Designing a minibinder against the flagellin level sensor protein FliW

The target is FliW from Malaciobacter mytili.

Target sequence: MYIVKMPILGFDNNKNMNISKLDKNFAILQINEETNMHLLDSIAIKNLEIDIEDNFSKELELENTSHISIYFSIVINNPVSKSVVNLTAPIIVNEDKKLLGQYIINQPMKAMFLTMDELNTL

Starting binder sequence: SYKELYELAAFAGHLPQKYGFASRELADIAEEIVEEVVKMPGLTSEEKQEIVEKRLEKAIEEEKKKQ

The two are predicted to dock like this:
């Protein structure tokens, strides 16, 4: 069970959530009993750079030794290479403290949404 | 600001999860909707989210009918 420190957009009333790994690249965010969200682990994305603001890091209790996971919301398609990834607001997880929050990117991006095969050509 | 734009985009990107439908076309539509709505003066973030939700719901319904 993870405590939500910064709300998942559209699900502000959900203060506790679960994350279940499907495999190396994919997980499920269990928002509540009725709603799940697919997640792409950032390990699947080449050349990814995310600068997390200090205030966000403090709220999530991140330290240099913290075990963190970075996920992106993804909507799965057939084939999976056509799945659509939302790049604007990664979900950051403090695995040690069981805290998570959605971080909103505050610098220019080339695109807000990309398919998985588009991400591989970056 | 980029933060306001990307907050609205994150909200929009979660809607296909709720309705269970996504496509490259729908992603393009969502970006257009978000870019238009974020510029609207005199609206709260919640009001902008409501407009995005209504417009994207219509777009999702139209895409489902094409299947």
């Amino acid at each position: 069970m993870y405590i939500v420190k910064m709300p998942i957009l559209g699900f502000d009333n959900n203060k506790n959530m679960n994350i279940s790994k499907l495999d190396k690249n994919f997980a499920i965010l269990q928002i509540n009993e009725e709603t799940n969200m697919h997640l792409l682990d950032s390990i699947a994305i080449k050349n990814l750079e995310i600068d997390i603001e200090d205030n966000f890091s403090k709220e999530l209790e991140l330290e240099n030794t913290s075990h963190i996971s970075i996920y992106f919301s993804i909507v799965i398609n057939n084939p999976v290479s056509k799945s659509v990834v939302n790049l604007t607001a990664p979900i950051i997880v403090n695995e040690d403290k069981k805290l998570l929050g959605q971080y909103i990117i505050n610098q220019p991006m080339k695109a807000m949404f990309l398919t998985m095969d588009e991400l591989n050509t970056l | 600001s980029y933060k306001e734009l990307y907050e609205l985009a994150a909200f929009a990107g979660h809607l296909p999860q709720k309705y269970g439908f996504a496509s490259r076309e729908l992603a393009d539509i969502a970006e257009e909707i978000v870019e238009e709505v974020v510029k609207m003066p005199g609206l709260t973030s919640e009001e902008k989210q409501e407009i995005v939700e209504k417009r994207l719901e219509k777009a999702i319904e139209e895409e489902k009918k094409k299947q």

All structures here are computed rather than measured, as is every verdict on whether binding rises, falls or holds steady.

The first variant changes binder leucine 5 to glycine and glutamate 31 to glutamine. Leu5, in helix 1, rests against target Met112, while Glu31, in helix 2, lies against target Met112 and Phe113 and hydrogen-bonds to the backbone of both. The pair is predicted to be deleterious, so the starting design remains the parent sequence, the best so far and the basis of the next variant. Gly5 hardly reaches Met112, and Gln31 keeps its contacts with Met112 alone. Glycine removes a hydrophobic side chain and tends to loosen helices, a plausible cause, though the two effects cannot be separated.

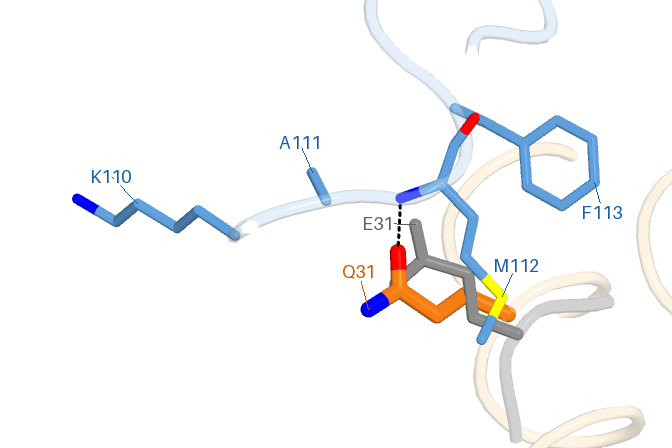
Glutamate 31 to glutamine, with the old side chain in gray, the new one in orange, and target residues including Met112 and Phe113 in blue. Each close-up shows one of several predicted models, with close polar atoms joined by dashes; the text follows the consensus of the predictions, so the two can differ.

Next, glutamate 7 to aspartate is combined with alanine 9 to phenylalanine. Both lie in helix 1, where Glu7 touches target Ile104 and Ala9 sits against target Thr88 and Met112. Computed binding goes down sharply. The binder can no longer be placed reliably, so there are no new contacts to interpret. A phenyl ring may be too large for the space around the alanine methyl group, although aspartate, a poor helix former, could contribute.

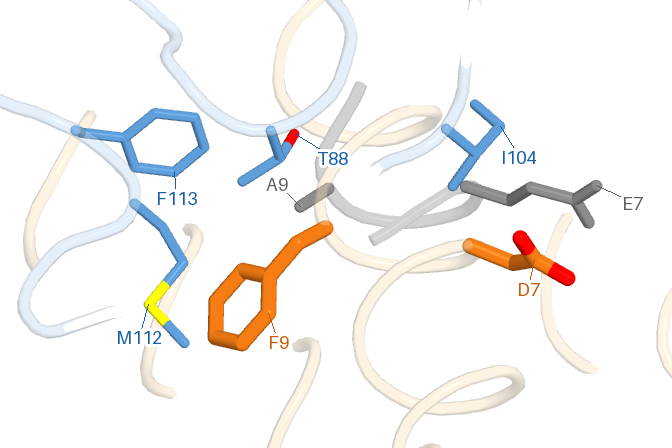
Alanine 9 to phenylalanine and glutamate 7 to aspartate, with target Thr88, Ile104, Met112 and Phe113.

Phenylalanine 11 to tyrosine adds a hydroxyl to a helix 1 ring that lies on target loop residues Leu9 and Gly10. The substitution is predicted to be neutral and is not kept. Tyr11 retains Gly10 but loses Leu9, and binder Arg24 gains a hydrogen bond to the backbone of target Phe113. The site seems to accommodate the hydroxyl without making use of it.

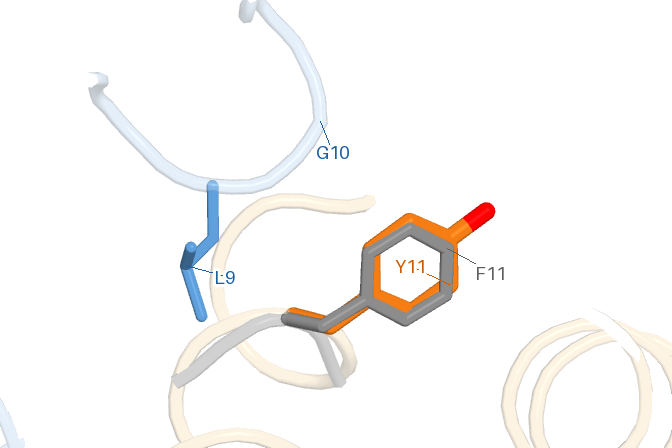
Phenylalanine 11 to tyrosine beside target Leu9 and Gly10.

Tyrosine 6 to aspartate is then paired with glutamate 31 to glutamine. Tyr6, in helix 1, nestles among target Thr88, Ile105, Met109 and Met112, with hydrogen bonds to Thr88 and the Met109 backbone. Glu31 engages target Met112 and Phe113. The predicted effect is strongly negative, and no dependable bound arrangement emerges. Exchanging a well-surrounded aromatic ring for a short, charged side chain is probably the main cost, since the earlier variant containing Gln31 still docks, but Asp6 is not tested alone.

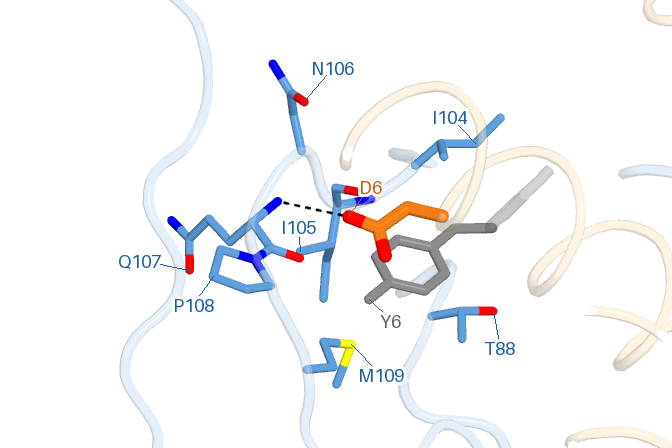
Tyrosine 6 to aspartate among target Thr88 and the loop from Ile104 to Met109.

Two helix 2 substitutions follow, arginine 24 to serine and glutamate 31 to lysine. Arg24 forms a salt bridge with target Glu118, and Glu31 bonds to the target backbone at Met112 and Phe113. Computed binding is essentially unchanged, and the parent sequence stays. Ser24 only grazes target Val84 and Thr115, while Lys31 leans on Phe113 without either hydrogen bond. These polar interactions may be worth little, as is common where water competes for them, or new contacts, such as binder Ala27 with target Val84, may compensate.

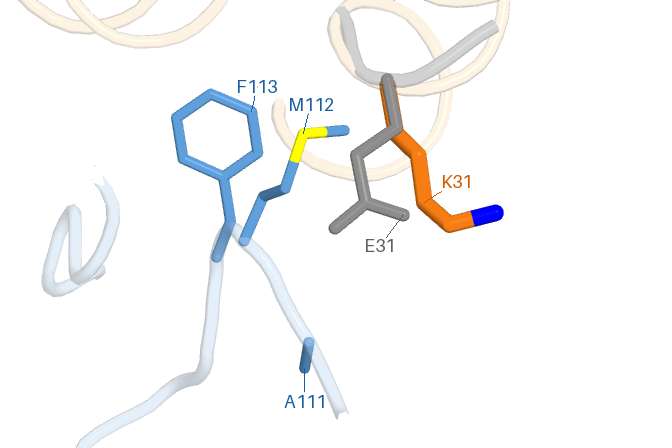
Glutamate 31 to lysine next to target Ala111, Met112 and Phe113.

Another variant changes glutamine 17 to lysine and glutamine 49 to leucine. Gln17, in helix 1, contacts target Met37 and Val75 and hydrogen-bonds to Ser73 and the backbones of His38 and Ile74. Gln49, in helix 3, just brushes target Leu9. By the score, this variant is inferior to the parent sequence. Lys17 keeps the hydrophobic contacts but only the bond to Ile74, and Leu49 has no lasting contact with the target. A charge beside nonpolar strand residues is a likely penalty, though an effect of Leu49 cannot be excluded.

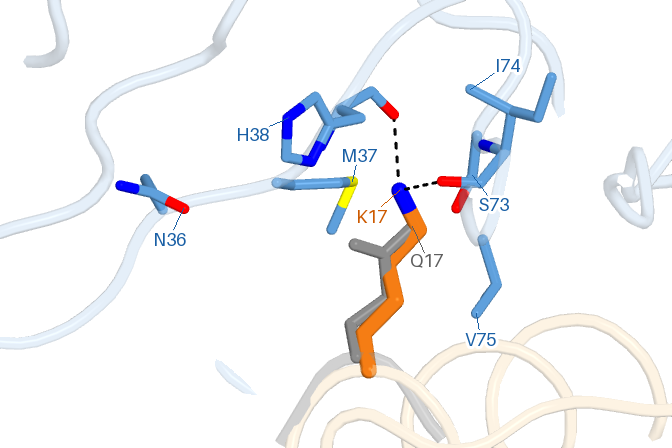
Glutamine 17 to lysine, with target Met37, His38, Ser73, Ile74 and Val75.

Histidine 14 to tyrosine alters a helix 1 residue that touches target Leu9 and Met37 and hydrogen-bonds to the Leu9 backbone and to Gln102. The predicted effect is negligible, so histidine is retained. Tyr14 gives up those interactions and meets target Phe11 instead, while binder Ala9 gains a backbone hydrogen bond with target Asn86. In this setting, the gains and losses appear to cancel.

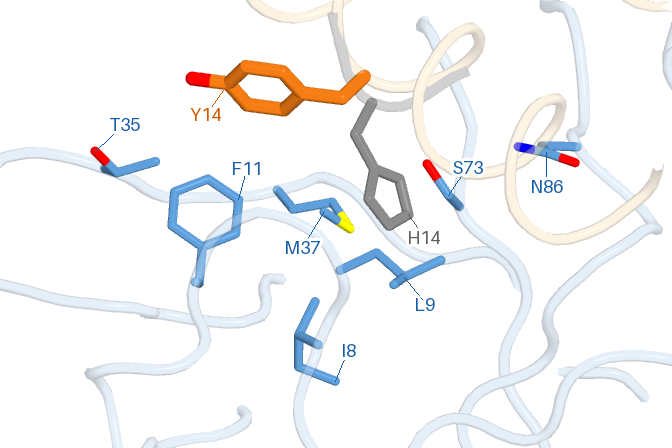
Histidine 14 to tyrosine amid target Leu9, Phe11, Met37 and Asn86.

Glutamate 7 to lysine now comes with glutamine 17 to phenylalanine. Glu7 rests on target Ile104, and Gln17 makes its hydrogen bonds beside target Met37 and Val75. Computed binding goes up, and both substitutions enter the parent sequence. Lys7 reaches target Leu9 as well as Ile104, and Phe17 trades the hydrogen bonds for packing against Met37, Ile74 and Val75. Binder Lys3 also gains a salt bridge with target Glu53. An aromatic ring plausibly suits this hydrophobic patch better than an amide or a charge does, but neither substitution can be credited alone.

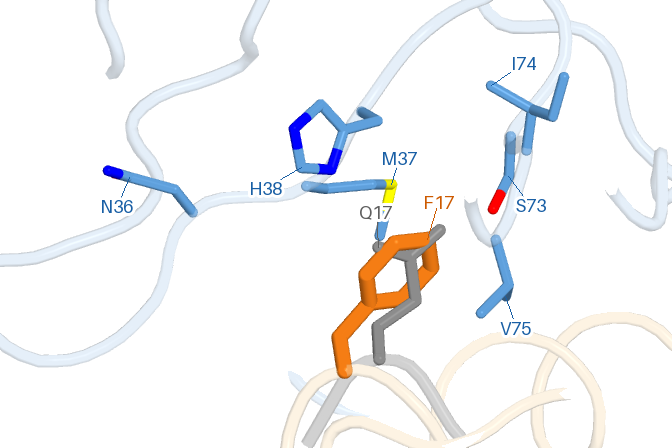
Glutamine 17 to phenylalanine beside target Met37, Ile74 and Val75.

On this new parent sequence, histidine 14 to tyrosine is tried again. His14 still touches target Leu9 and Met37 and bonds to Leu9 and Gln102. This time the substitution is predicted to be deleterious. Tyr14 again shifts to target Phe11, but the bond to target Asn86 does not appear, and the binder's own Phe11 loses both Leu9 and Gly10 of the target. The losses may now go uncompensated, which illustrates how a substitution's effect can depend on the surrounding sequence.

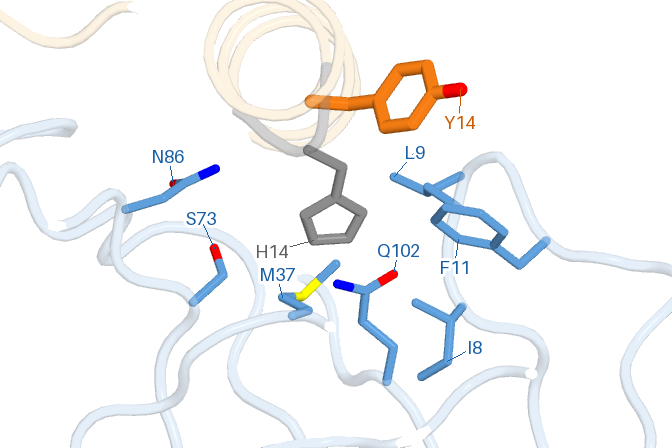
Histidine 14 to tyrosine, with target Leu9, Phe11, Met37 and Gln102.

The next variant carries lysine 7 to phenylalanine and alanine 9 to leucine. Lys7 lies along target Leu9 and Ile104, and Ala9 against target Thr88 and Met112. The predicted effect is negative. Both new residues keep the same partners, yet binder Leu5 loses Met112, binder Tyr6 loses its backbone hydrogen bond with Thr88, and binder Phe11 loses Leu9. The added bulk may nudge helix 1 out of place.

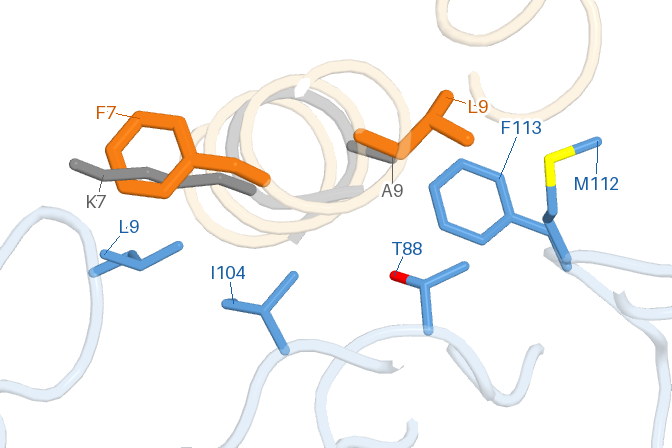
Alanine 9 to leucine and lysine 7 to phenylalanine near target Leu9, Thr88, Ile104 and Met112.

Lysine 7 to tyrosine, made alone, replaces the same side chain on target Leu9 and Ile104. Computed binding goes down. Tyr7 holds both contacts, but binder Phe11, one helical turn away, parts from target Leu9 and Gly10. A rigid ring at position 7 seems to disturb its neighbor, a reading that also fits the variant containing Phe7.

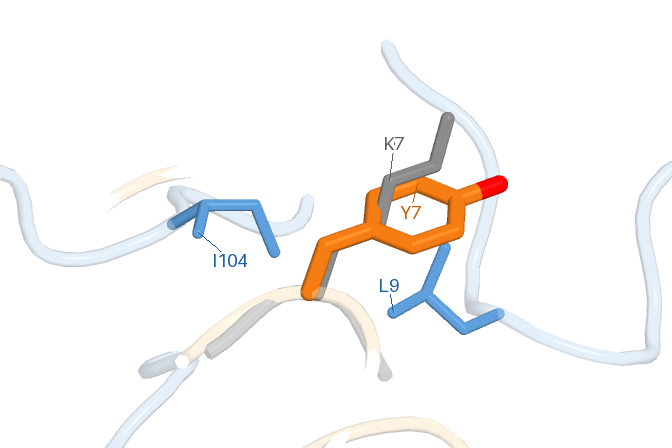
Lysine 7 to tyrosine alongside target Leu9 and Ile104.

Proline 16 to phenylalanine changes a helix 1 residue in contact with target Val75. It is predicted to be strongly beneficial and joins the parent sequence. Phe16 lies against target Phe113. Elsewhere, binder Tyr2 and Lys3 engage target Asn106 and binder His14 reaches target Phe11, although some contacts, including that of binder Lys7 with target Leu9, disappear. There are two likely reasons for the gain: the paired aromatic rings bury nonpolar surface, and removing proline restores a backbone amide hydrogen that can support the helix.

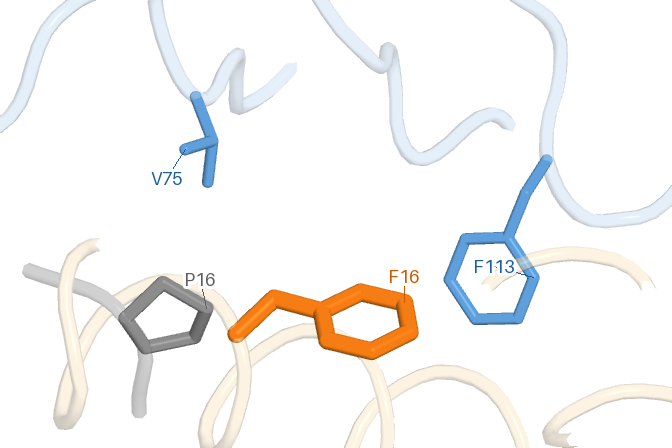
Proline 16 to phenylalanine, with target Val75 and Phe113.

Leucine 5 to methionine is next combined with phenylalanine 16 to tryptophan. Leu5 touches target Met112, and Phe16 touches target Phe113. The variant is far inferior by the score. Met5 keeps Met112, while Trp16 keeps Phe113 and adds target Val84, so the contacts do not explain the drop. The larger indole might fit with strain, or flexible methionine might cost more to hold in place.

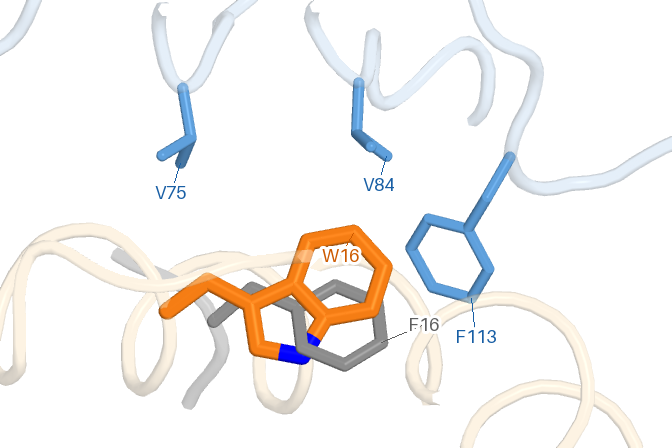
Phenylalanine 16 to tryptophan among target Val75, Val84 and Phe113.

Lysine 66 to arginine affects a helix 3 residue with no persistent contact with the target. Computed binding holds level, and the parent sequence is unchanged. Arg66 likewise stays clear of the target, so exchanging one positive side chain for another presumably leaves the interface alone.

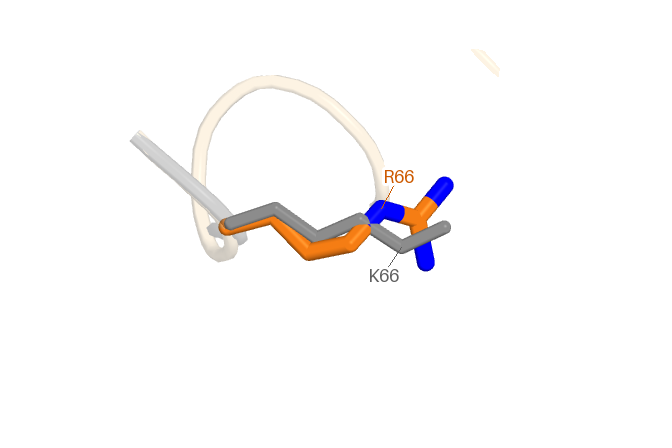
Lysine 66 to arginine, with no target residue near enough to be drawn.

Phenylalanine 21 to leucine is paired with alanine 27 to methionine. Phe21, in the loop after helix 1, skims target Val75, and Ala27, in helix 2, sits on target Phe113. Together they are predicted to be deleterious. Leu21 remains marginal, while Met27 spreads over target Val84, Phe113, Leu114 and Thr115. However, binder Arg24 loses its packing with target Glu118, binder Ala30 leaves Phe113, and binder Glu31 loses its bond to target Met112. Methionine may wedge helix 2 away, though Leu21 could also affect the binder's own fold.

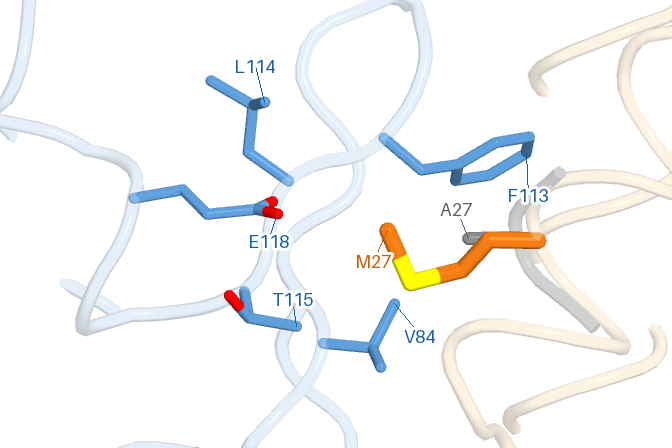
Alanine 27 to methionine near target Val84, Phe113, Leu114, Thr115 and Glu118.

Phenylalanine 11 to tyrosine returns on the current parent sequence, where the ring contacts only target Leu9. The predicted effect is again neutral, and phenylalanine stays. Tyr11 keeps that contact, suggesting that either ring serves here.

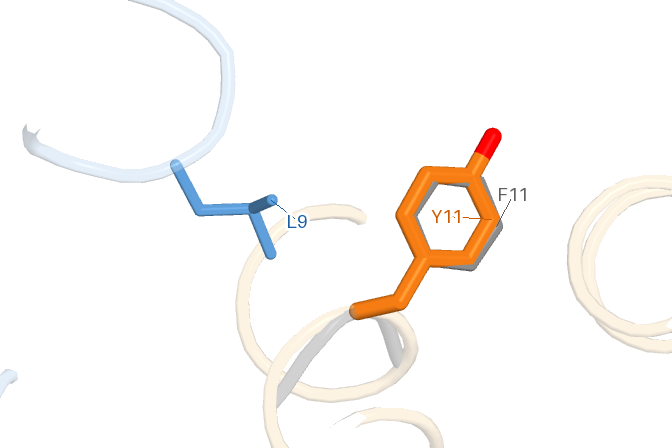
Phenylalanine 11 to tyrosine next to target Leu9.

The best design overall carries glutamate 7 to lysine, proline 16 to phenylalanine and glutamine 17 to phenylalanine. Its computed binding is far above that of the starting design, and its interface is predicted with confidence.

Final binder sequence: SYKELYKLAAFAGHLFFKYGFASRELADIAEEIVEEVVKMPGLTSEEKQEIVEKRLEKAIEEEKKKQ

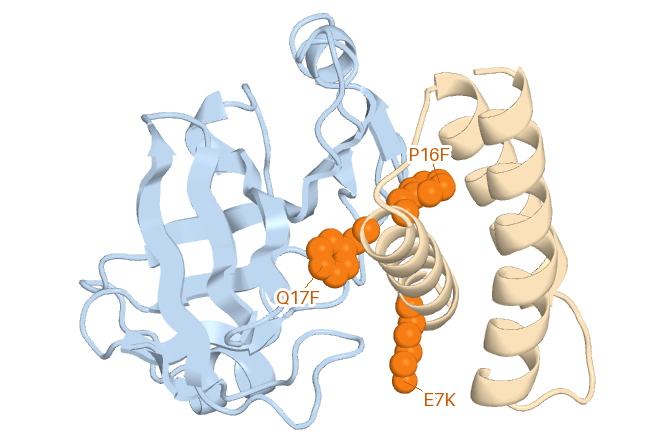
The final complex, with the target in pale blue, the binder in pale orange and the side chains that differ from the start as orange spheres.

Against FliW, the predictions favor an interface carried mainly by helix 1 and rich in aromatic side chains. The clearest preference is for binder Phe16 against target Phe113. Binder Phe17, which finally lies on target Phe11, Thr35, Asn36 and Met37, is favored together with Lys7. Binder Tyr6 appears to anchor the helix among target Thr88, Ile105, Met109 and Met112, with Leu5 beside it, and histidine is the safer choice at position 14, bonding to the backbone of target Leu9. Binder positions 9 and 27 seem best kept small. Tyrosine is tolerated at position 11, as is the joint change to serine at 24 and lysine at 31.

The predictions argue against proline at binder position 16 and an aromatic ring at 7. With less certainty, because each comes with a second substitution, they also disfavor glycine or methionine at 5, aspartate at 6, bulky residues at 9 or 27, tryptophan at 16 and lysine at 17.